The starting design is an 85-residue minibinder in which a short loop joins helix 1 to helix 2, and it has no well-defined seat on its target, a DUF2591 domain-containing protein from Pseudomonas. Every structure and binding outcome described here is computed rather than measured.

Starting design: PSEEELEKIRRELRAAYARSVSQIEEIVEHPERFTEKTKEWMYEILEQARDTAKKYGFEELEEMFQDLIEEFEEIVEEIEEARAQ

Target: MNRLVSVRTEELAGPALDWAINAIEGEQQPVAGQLDLFAMPDAEQLITKYGVWVDVGHRHPWLADATNDPFNRQPGETRTIAVFRAVVFAKRGATVKVPAELIQQ

Folding the sequences together gives this model.
Amino acid sequence: MNRLVSVRTEELAGPALDWAINAIEGEQQPVAGQLDLFAMPDAEQLITKYGVWVDVGHRHPWLADATNDPFNRQPGETRTIAVFRAVVFAKRGATVKVPAELIQQ
Amino acid sequence: PSEEELEKIRRELRAAYARSVSQIEEIVEHPERFTEKTKEWMYEILEQARDTAKKYGFEELEEMFQDLIEEFEEIVEEIEEARAQ
């Protein structure tokens, strides 16, 4: 039995972030025939799908937002991290529950 | 950069300006949600847009973003002053 822990979305990283994105995208997948084609979405697919706004990180971390709300911008060391966090924020909010074993890295 | 690339950048800056105005209005309407992170990131976004406009010679857009930065500074002062009381 996997224990779930609450994590701030803006701090989500690595396998936990990947898991959260896959959970969100899995809820929206058709039942048959598409799982192998979408093993892991890339940032550009999510940007188009969710209307993500991305600010380049020359003077700051990458910042992304999928809610059109200045209070909800999500930071990332990479464009992908910021976009993933922005999508998680839009679908799960400022905190998300993830399996505890994915956090200990 | 090509003429096509320049026009794309100009359109993106105009869209960014309109969005920034809307976001500043939202901050004014909900000052209780304002944090140091909101302040820092809003400044960084506006300054980067102004500097991009300057880099590509879009003088009107540069001035528009500079004016928006100055307006945001006044709004930040009002929020912070209200909280100090």

Each mutant is built on the current lead, meaning the best design so far, and is compared with it. The starting design holds that place at the outset, and all substitutions are in the binder.

The first mutant is H30Y, and it is predicted to be a looser binder than the current lead. A larger aromatic ring replaces the histidine in the loop, but neither version docks convincingly, so there are no contacts to explain the loss.

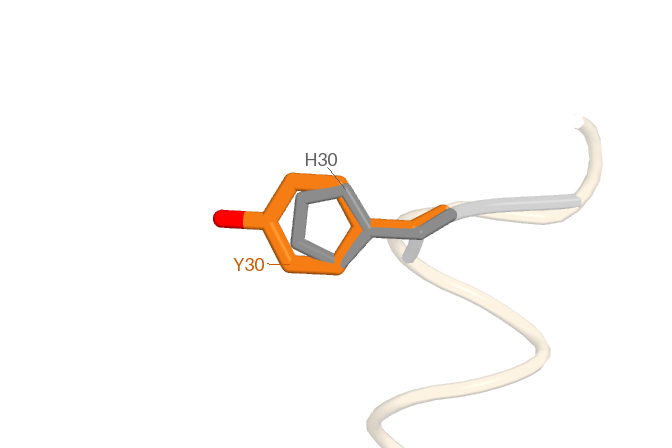
H30Y, with the old binder laid onto the new pose, the old side chain gray and the new one orange; target residues, blue in close-ups, are too distant to be drawn here. Dashes in these pictures mark polar contacts in a single prediction; the text counts only contacts that most of the models share.

Given Q23I/I27M/R33M, predicted binding drops. A glutamine in helix 1 and an arginine in the loop become hydrophobic, while a branched isoleucine in helix 1 becomes a flexible methionine. The greasier surface finds no definite site, and the three substitutions cannot be judged separately.

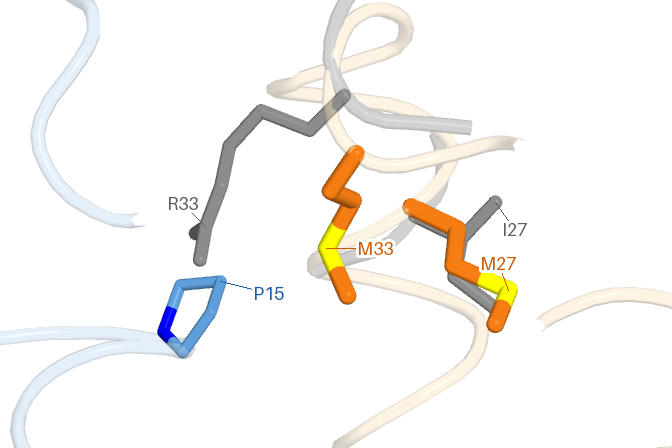
R33M and I27M near target P15, with the old binder laid onto the new pose.

The model suggests that R33K leaves recognition of the target about the same. Lysine keeps the positive charge at this loop position, so the chemistry changes little. The binder's placement stays uncertain, and the substitution is not kept.

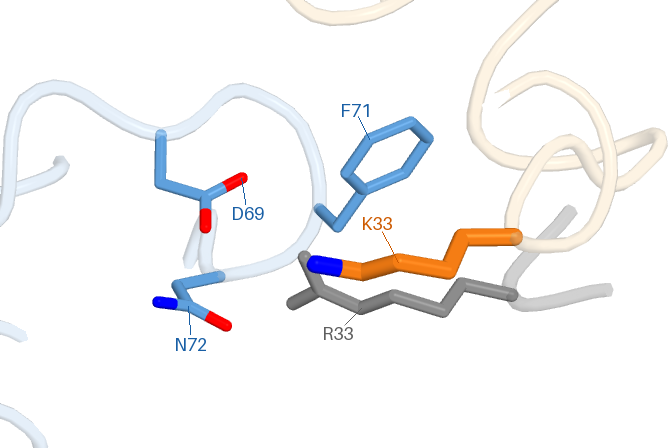
R33K with target D69, F71 and N72.

With M42H introduced, the computed affinity falls. A polar ring in place of a hydrophobic chain in helix 2 could disturb the binder's own packing, although without a dependable complex that is only a guess.

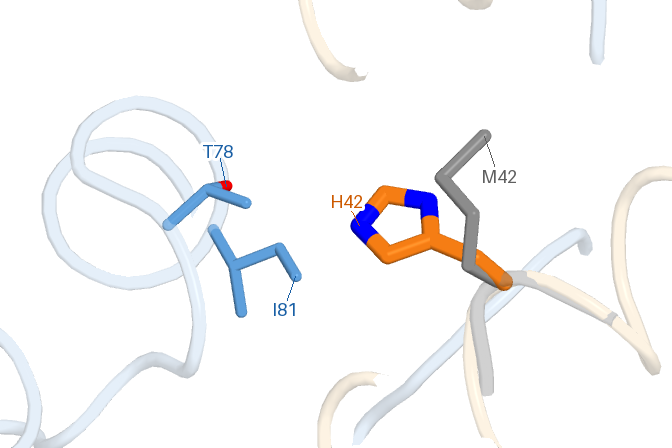
M42H beside target T78 and I81, with the old binder superposed on the new pose.

Next comes A15S/Q23M/E44Y, which is expected to bind more loosely than the current lead. Helix 1 gains a small hydroxyl and trades an amide for a thioether, and helix 2 trades an acid for an aromatic ring. No settled arrangement emerges, and the loss cannot be assigned to any one position.

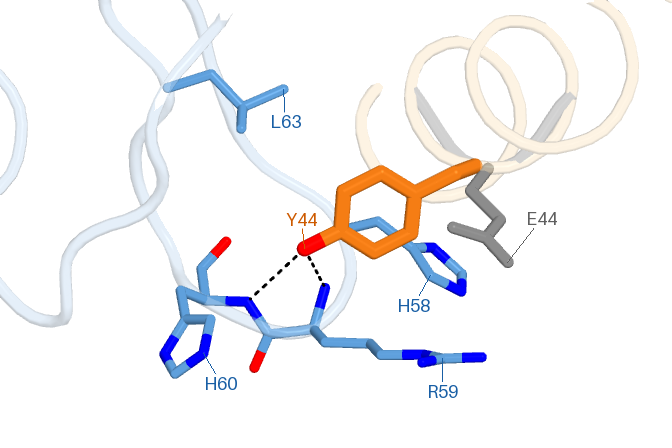
E44Y with target H58, R59, H60 and L63, the old binder overlaid on the new pose.

Modelled binding, given R19L/I27T/E44D, declines. Helix 1 loses a positive charge at one position and hydrophobic bulk at another, while the acid in helix 2 shortens by one carbon. The complex remains too uncertain to show which of these matters.

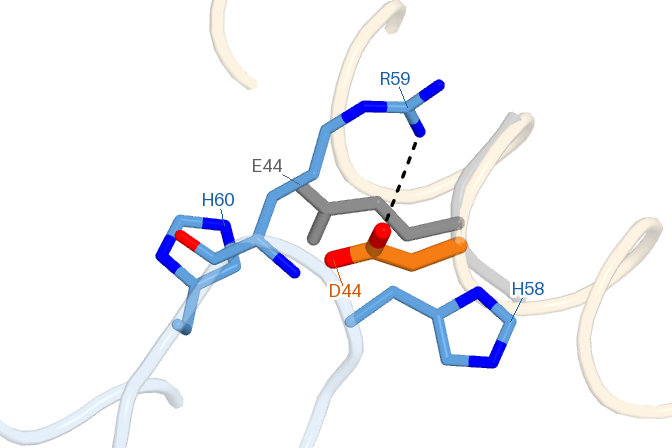
E44D with target H58, R59 and H60, the old binder laid onto the new pose.

The prediction is that R19W hinders recognition of the target. The indole offers a broad surface on helix 1, yet it does not anchor the binder. Losing the arginine's charge may be the cost, though there are no reliable contacts to confirm it.

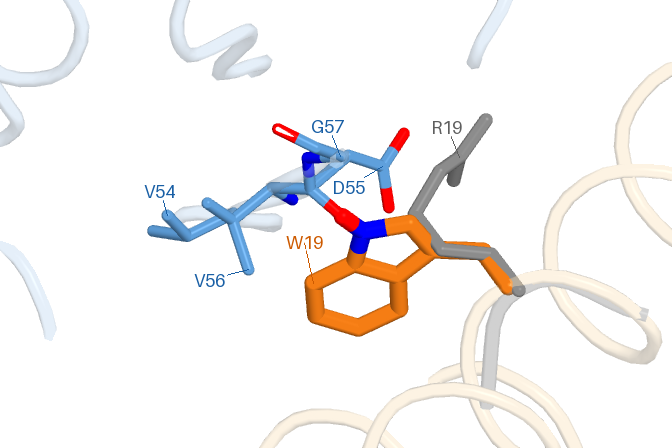
R19W near target V54, D55, V56 and G57, with the old binder superposed on the new pose.

With T38K in place, predicted affinity goes down. A small, branched residue early in helix 2 becomes long and positively charged. The binder still lacks a defined orientation, so the cause is unclear.

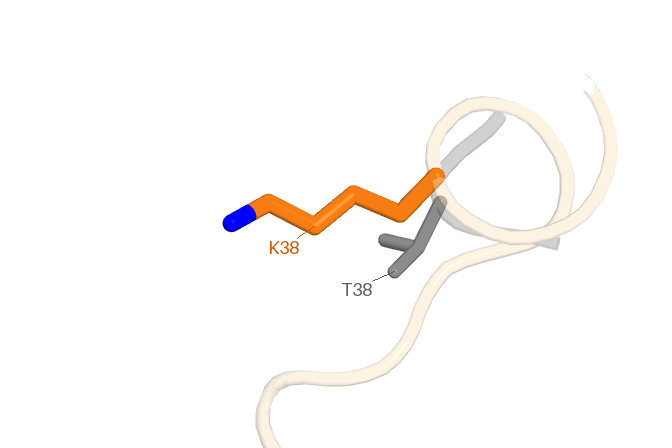
T38K, with the old binder overlaid on the new pose and no target residue near enough to draw.

The substitution now is T38W, and the result is a weaker predicted binder than the current lead. Again nothing docks reliably. Since lysine and tryptophan both fare worse, this helix 2 position may prefer a small side chain. The starting design remains the current lead.

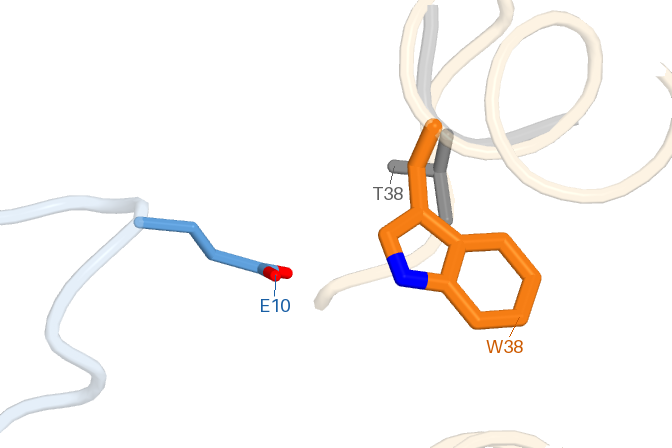
T38W near target E10, with the old binder laid onto the new pose.

Given E26F/E44D/Q48Y, predicted binding rises sharply, and the binder takes up a well-defined position for the first time. In helix 1, F26 lies against the target loop residues D69, P70 and F71. A phenyl ring suits the proline and phenylalanine there, whereas the old glutamate would presumably have been repelled by target D69.

In helix 2, D44 nestles into the target loop running from G57 to H60, hydrogen-bonding to the backbone of H58, R59 and H60 and forming a salt bridge with R59. A short carboxylate is well suited to gathering backbone amides in this way. One turn along, binder Y48 covers target V56, G57 and H58 with a broader face than glutamine offers. No single substitution can take the credit, and E44D is evidently not enough when combined with R19L/I27T. All three are carried forward in the current lead.

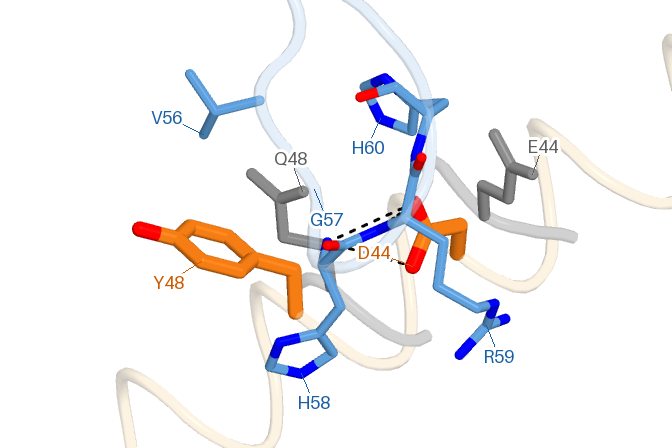
E44D and Q48Y with target V56, G57, H58, R59 and H60.

The model suggests that Q23V/R33V/W41Q severely hinders recognition. In the current lead, Q23 of helix 1 touches target P70 and hydrogen-bonds to target R73. Binder R33, in the loop, pairs with target D69 and leans on F71, while W41 of helix 2 rests among target H60, L63, R73 and P75. Valines cannot make those polar interactions, and glutamine lacks the ring. The mutant sits differently altogether, with V23 against target P30 and L35, V33 just grazing P30, and Q41 hydrogen-bonded to target Q34 and touching L35. Removing several anchors together probably costs it the site, and it is set aside.

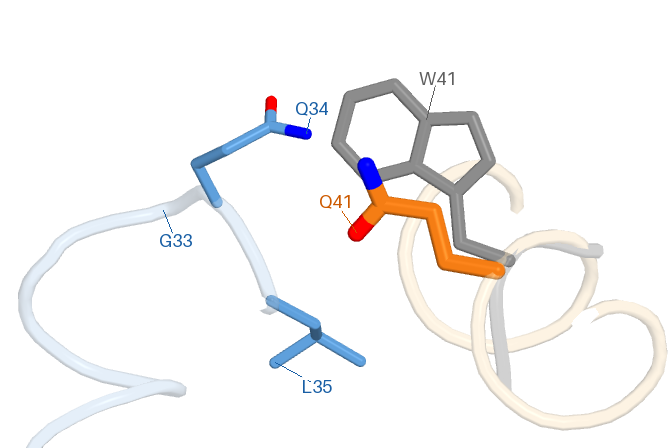
W41Q with target G33, Q34 and L35, the old binder superposed on the new pose.

With E47P introduced, computed affinity falls steeply. Binder E47 forms a salt bridge with target R59, whereas the mutant has no dependable docking at all. Proline both removes the charge and interrupts the backbone hydrogen bonding of helix 2, between D44 and Y48, so a distorted helix may matter as much as the lost ion pair.

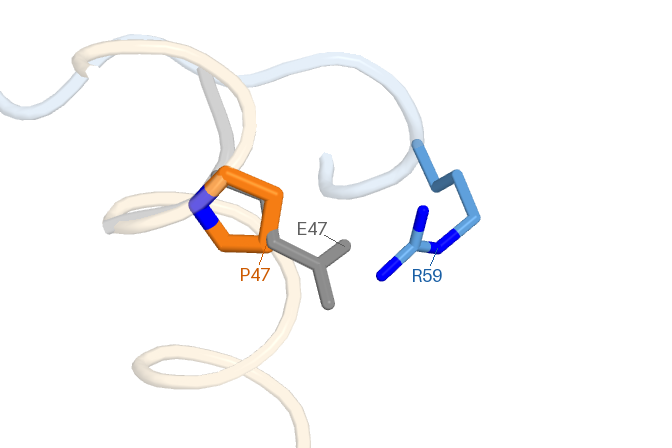
E47P beside target R59, with the mutant laid onto the earlier design's pose.

The mutant R33K/D44L/Y48M is predicted to be a far looser binder than the current lead. It no longer settles on the target. Leucine cannot reproduce the hydrogen bonds of D44 to the target backbone or its salt bridge to R59, and methionine lacks the flat ring that Y48 lays over target V56 to H58. These look costlier than the lysine, which could in principle still pair with target D69, but the mutant does not separate them.

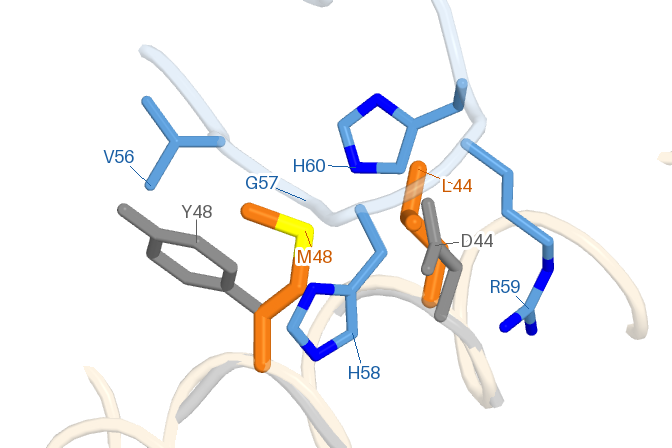
D44L and Y48M with target V56 through H60, the mutant laid onto the earlier design's pose.

Modelled binding, given Y43L, rises. Neither tyrosine nor leucine at this helix 2 position keeps up any contact with the target, so the effect is probably indirect, perhaps through leucine's preference for helices or a shift in the binder's own packing. Elsewhere, binder Q23 gains a hydrogen bond to target D55, binder H30 meets target F71, and binder K37 pairs with target E10. In exchange, binder A15, R19 and F34 lose their contacts with target W53, D65 and F71, respectively. Y43L joins the current lead.

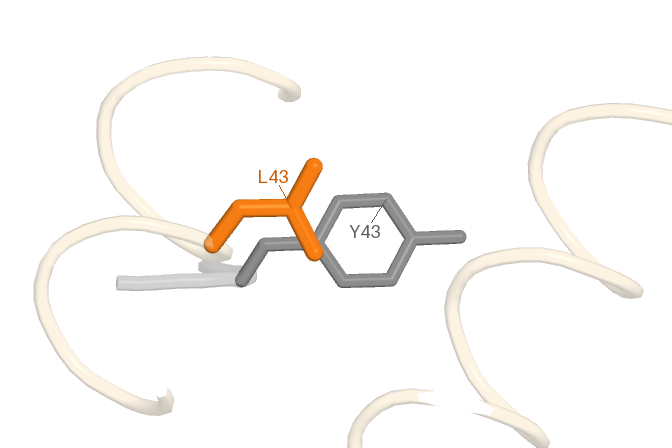
Y43L, with no target residue close enough to be drawn.

The calculation indicates that Y48I greatly impairs recognition. Isoleucine still reaches target G57 and H58 but loses V56. Binder I27 picks up target P70, yet hydrogen bonds disappear between binder D44 and the target H60 backbone, binder D51 and target H58, and binder Q23 and target D55. The short, branched side chain seems unable to hold helix 2 against this stretch as the ring does, so Y48 stays.

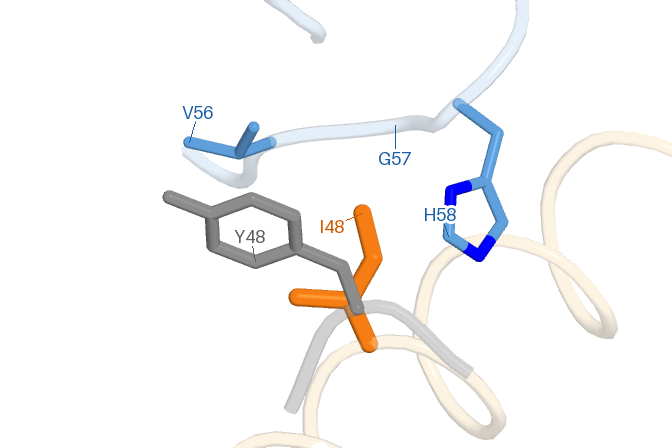
Y48I with target V56, G57 and H58.

With Y48Q introduced, expected affinity falls a long way. Glutamine keeps contact with target V56, G57 and H58 and even adds hydrogen bonds to H58, including its backbone. Meanwhile binder D51 no longer rests against H58, and binder Q23 loses its bond to target D55. Reaching the same residues is apparently not enough. Taken with isoleucine, this suggests that the site wants a flat aromatic face, which can lie close over a glycine.

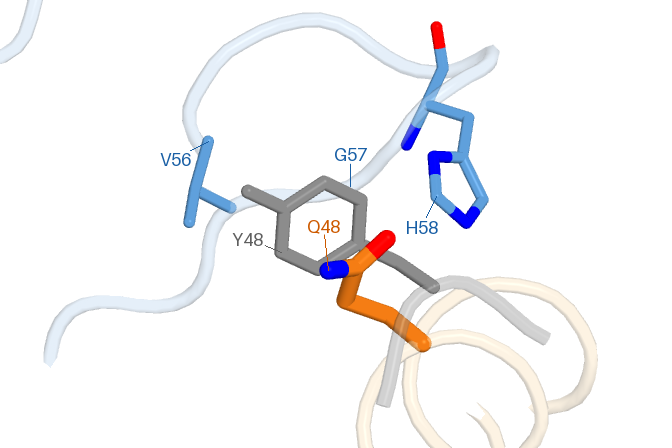
Y48Q alongside target V56, G57 and H58.

The substitution here is W41Y, and it gives a tighter predicted binder than the current lead. Tyrosine sits on helix 2 among the same target residues, H60, L63, R73 and P75, although the tryptophan's hydrogen bond to H60 is gone. Binder I27 gains contact with target P70, so the smaller ring may let the surfaces fit together more comfortably. The bond from binder Q23 to target D55 is lost here too, which argues against it being the main problem in the position 48 mutants. W41Y is carried forward.

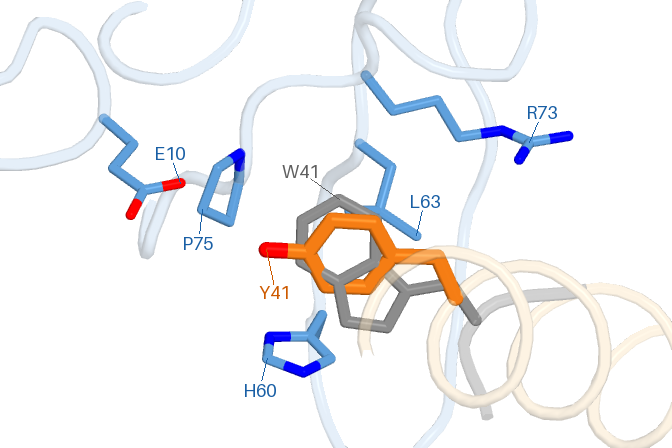
W41Y with target E10, H60, L63, R73 and P75.

Given R19L, predicted binding drops. In helix 1, R19 lies against target W53 and forms a salt bridge with target D55. Leucine preserves the W53 contact but cannot pair with the acid, so the charge appears to be what counts. That would also fit the earlier result with R19W, and the arginine stays.

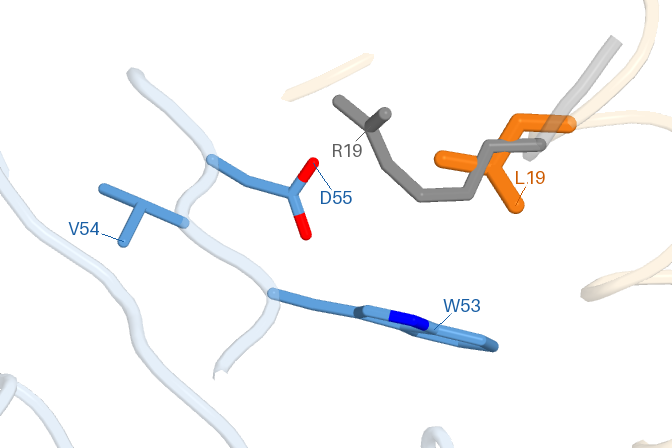
R19L with target W53, V54 and D55.

The best design overall is E26F/W41Y/Y43L/E44D/Q48Y, which has a confidently modelled interface and is predicted to bind far better than the starting design.

Final design: PSEEELEKIRRELRAAYARSVSQIEFIVEHPERFTEKTKEYMLDILEYARDTAKKYGFEELEEMFQDLIEEFEEIVEEIEEARAQ

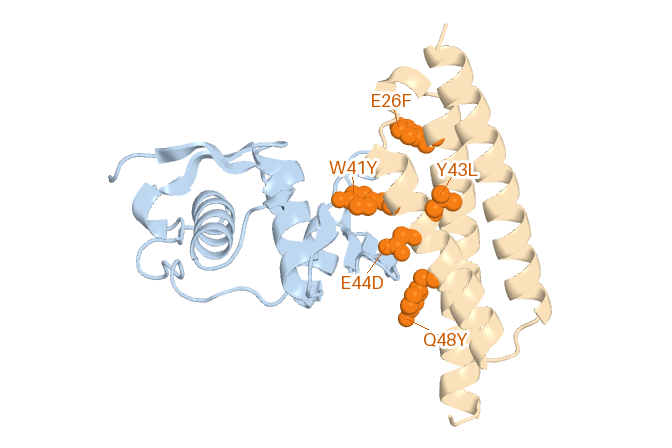
The whole final complex, with the target pale blue, the binder pale orange and the side chains that differ from the start as orange spheres.

The predictions favor a binder that lays helix 2 along the target segment from V56 to H60. They point to an aspartate at binder position 44 to receive the loop's backbone hydrogen bonds, and a tyrosine at 48 to cover target V56, G57 and H58. Position 48 has the more direct evidence, since 44 never changes alone. Binder position 41 suits an aromatic ring against target H60, L63, R73 and P75, with tyrosine preferred to tryptophan, and binder I45 adds hydrophobic contact beside it. Around this core, the binder acids E40, E47 and D51 engage target H60, R59 and H58, respectively. Away from the interface, leucine is favored over tyrosine at 43.

The other patch is the target loop from D69 to F71, which in the model takes hydrophobic side chains at binder positions 26 and 27, with binder H30, R33 and T38 gathered around target F71. Binder Q23 supplies a hydrogen bond to target R73, and positive charges at binder positions 19, 33 and 37 meet target D55, D69 and E10, respectively, although the last also lies near target R8. The predictions disfavor a proline within helix 2, a nonaromatic residue at 48, loss of the charge at 19, and stripping several polar or aromatic anchors at once.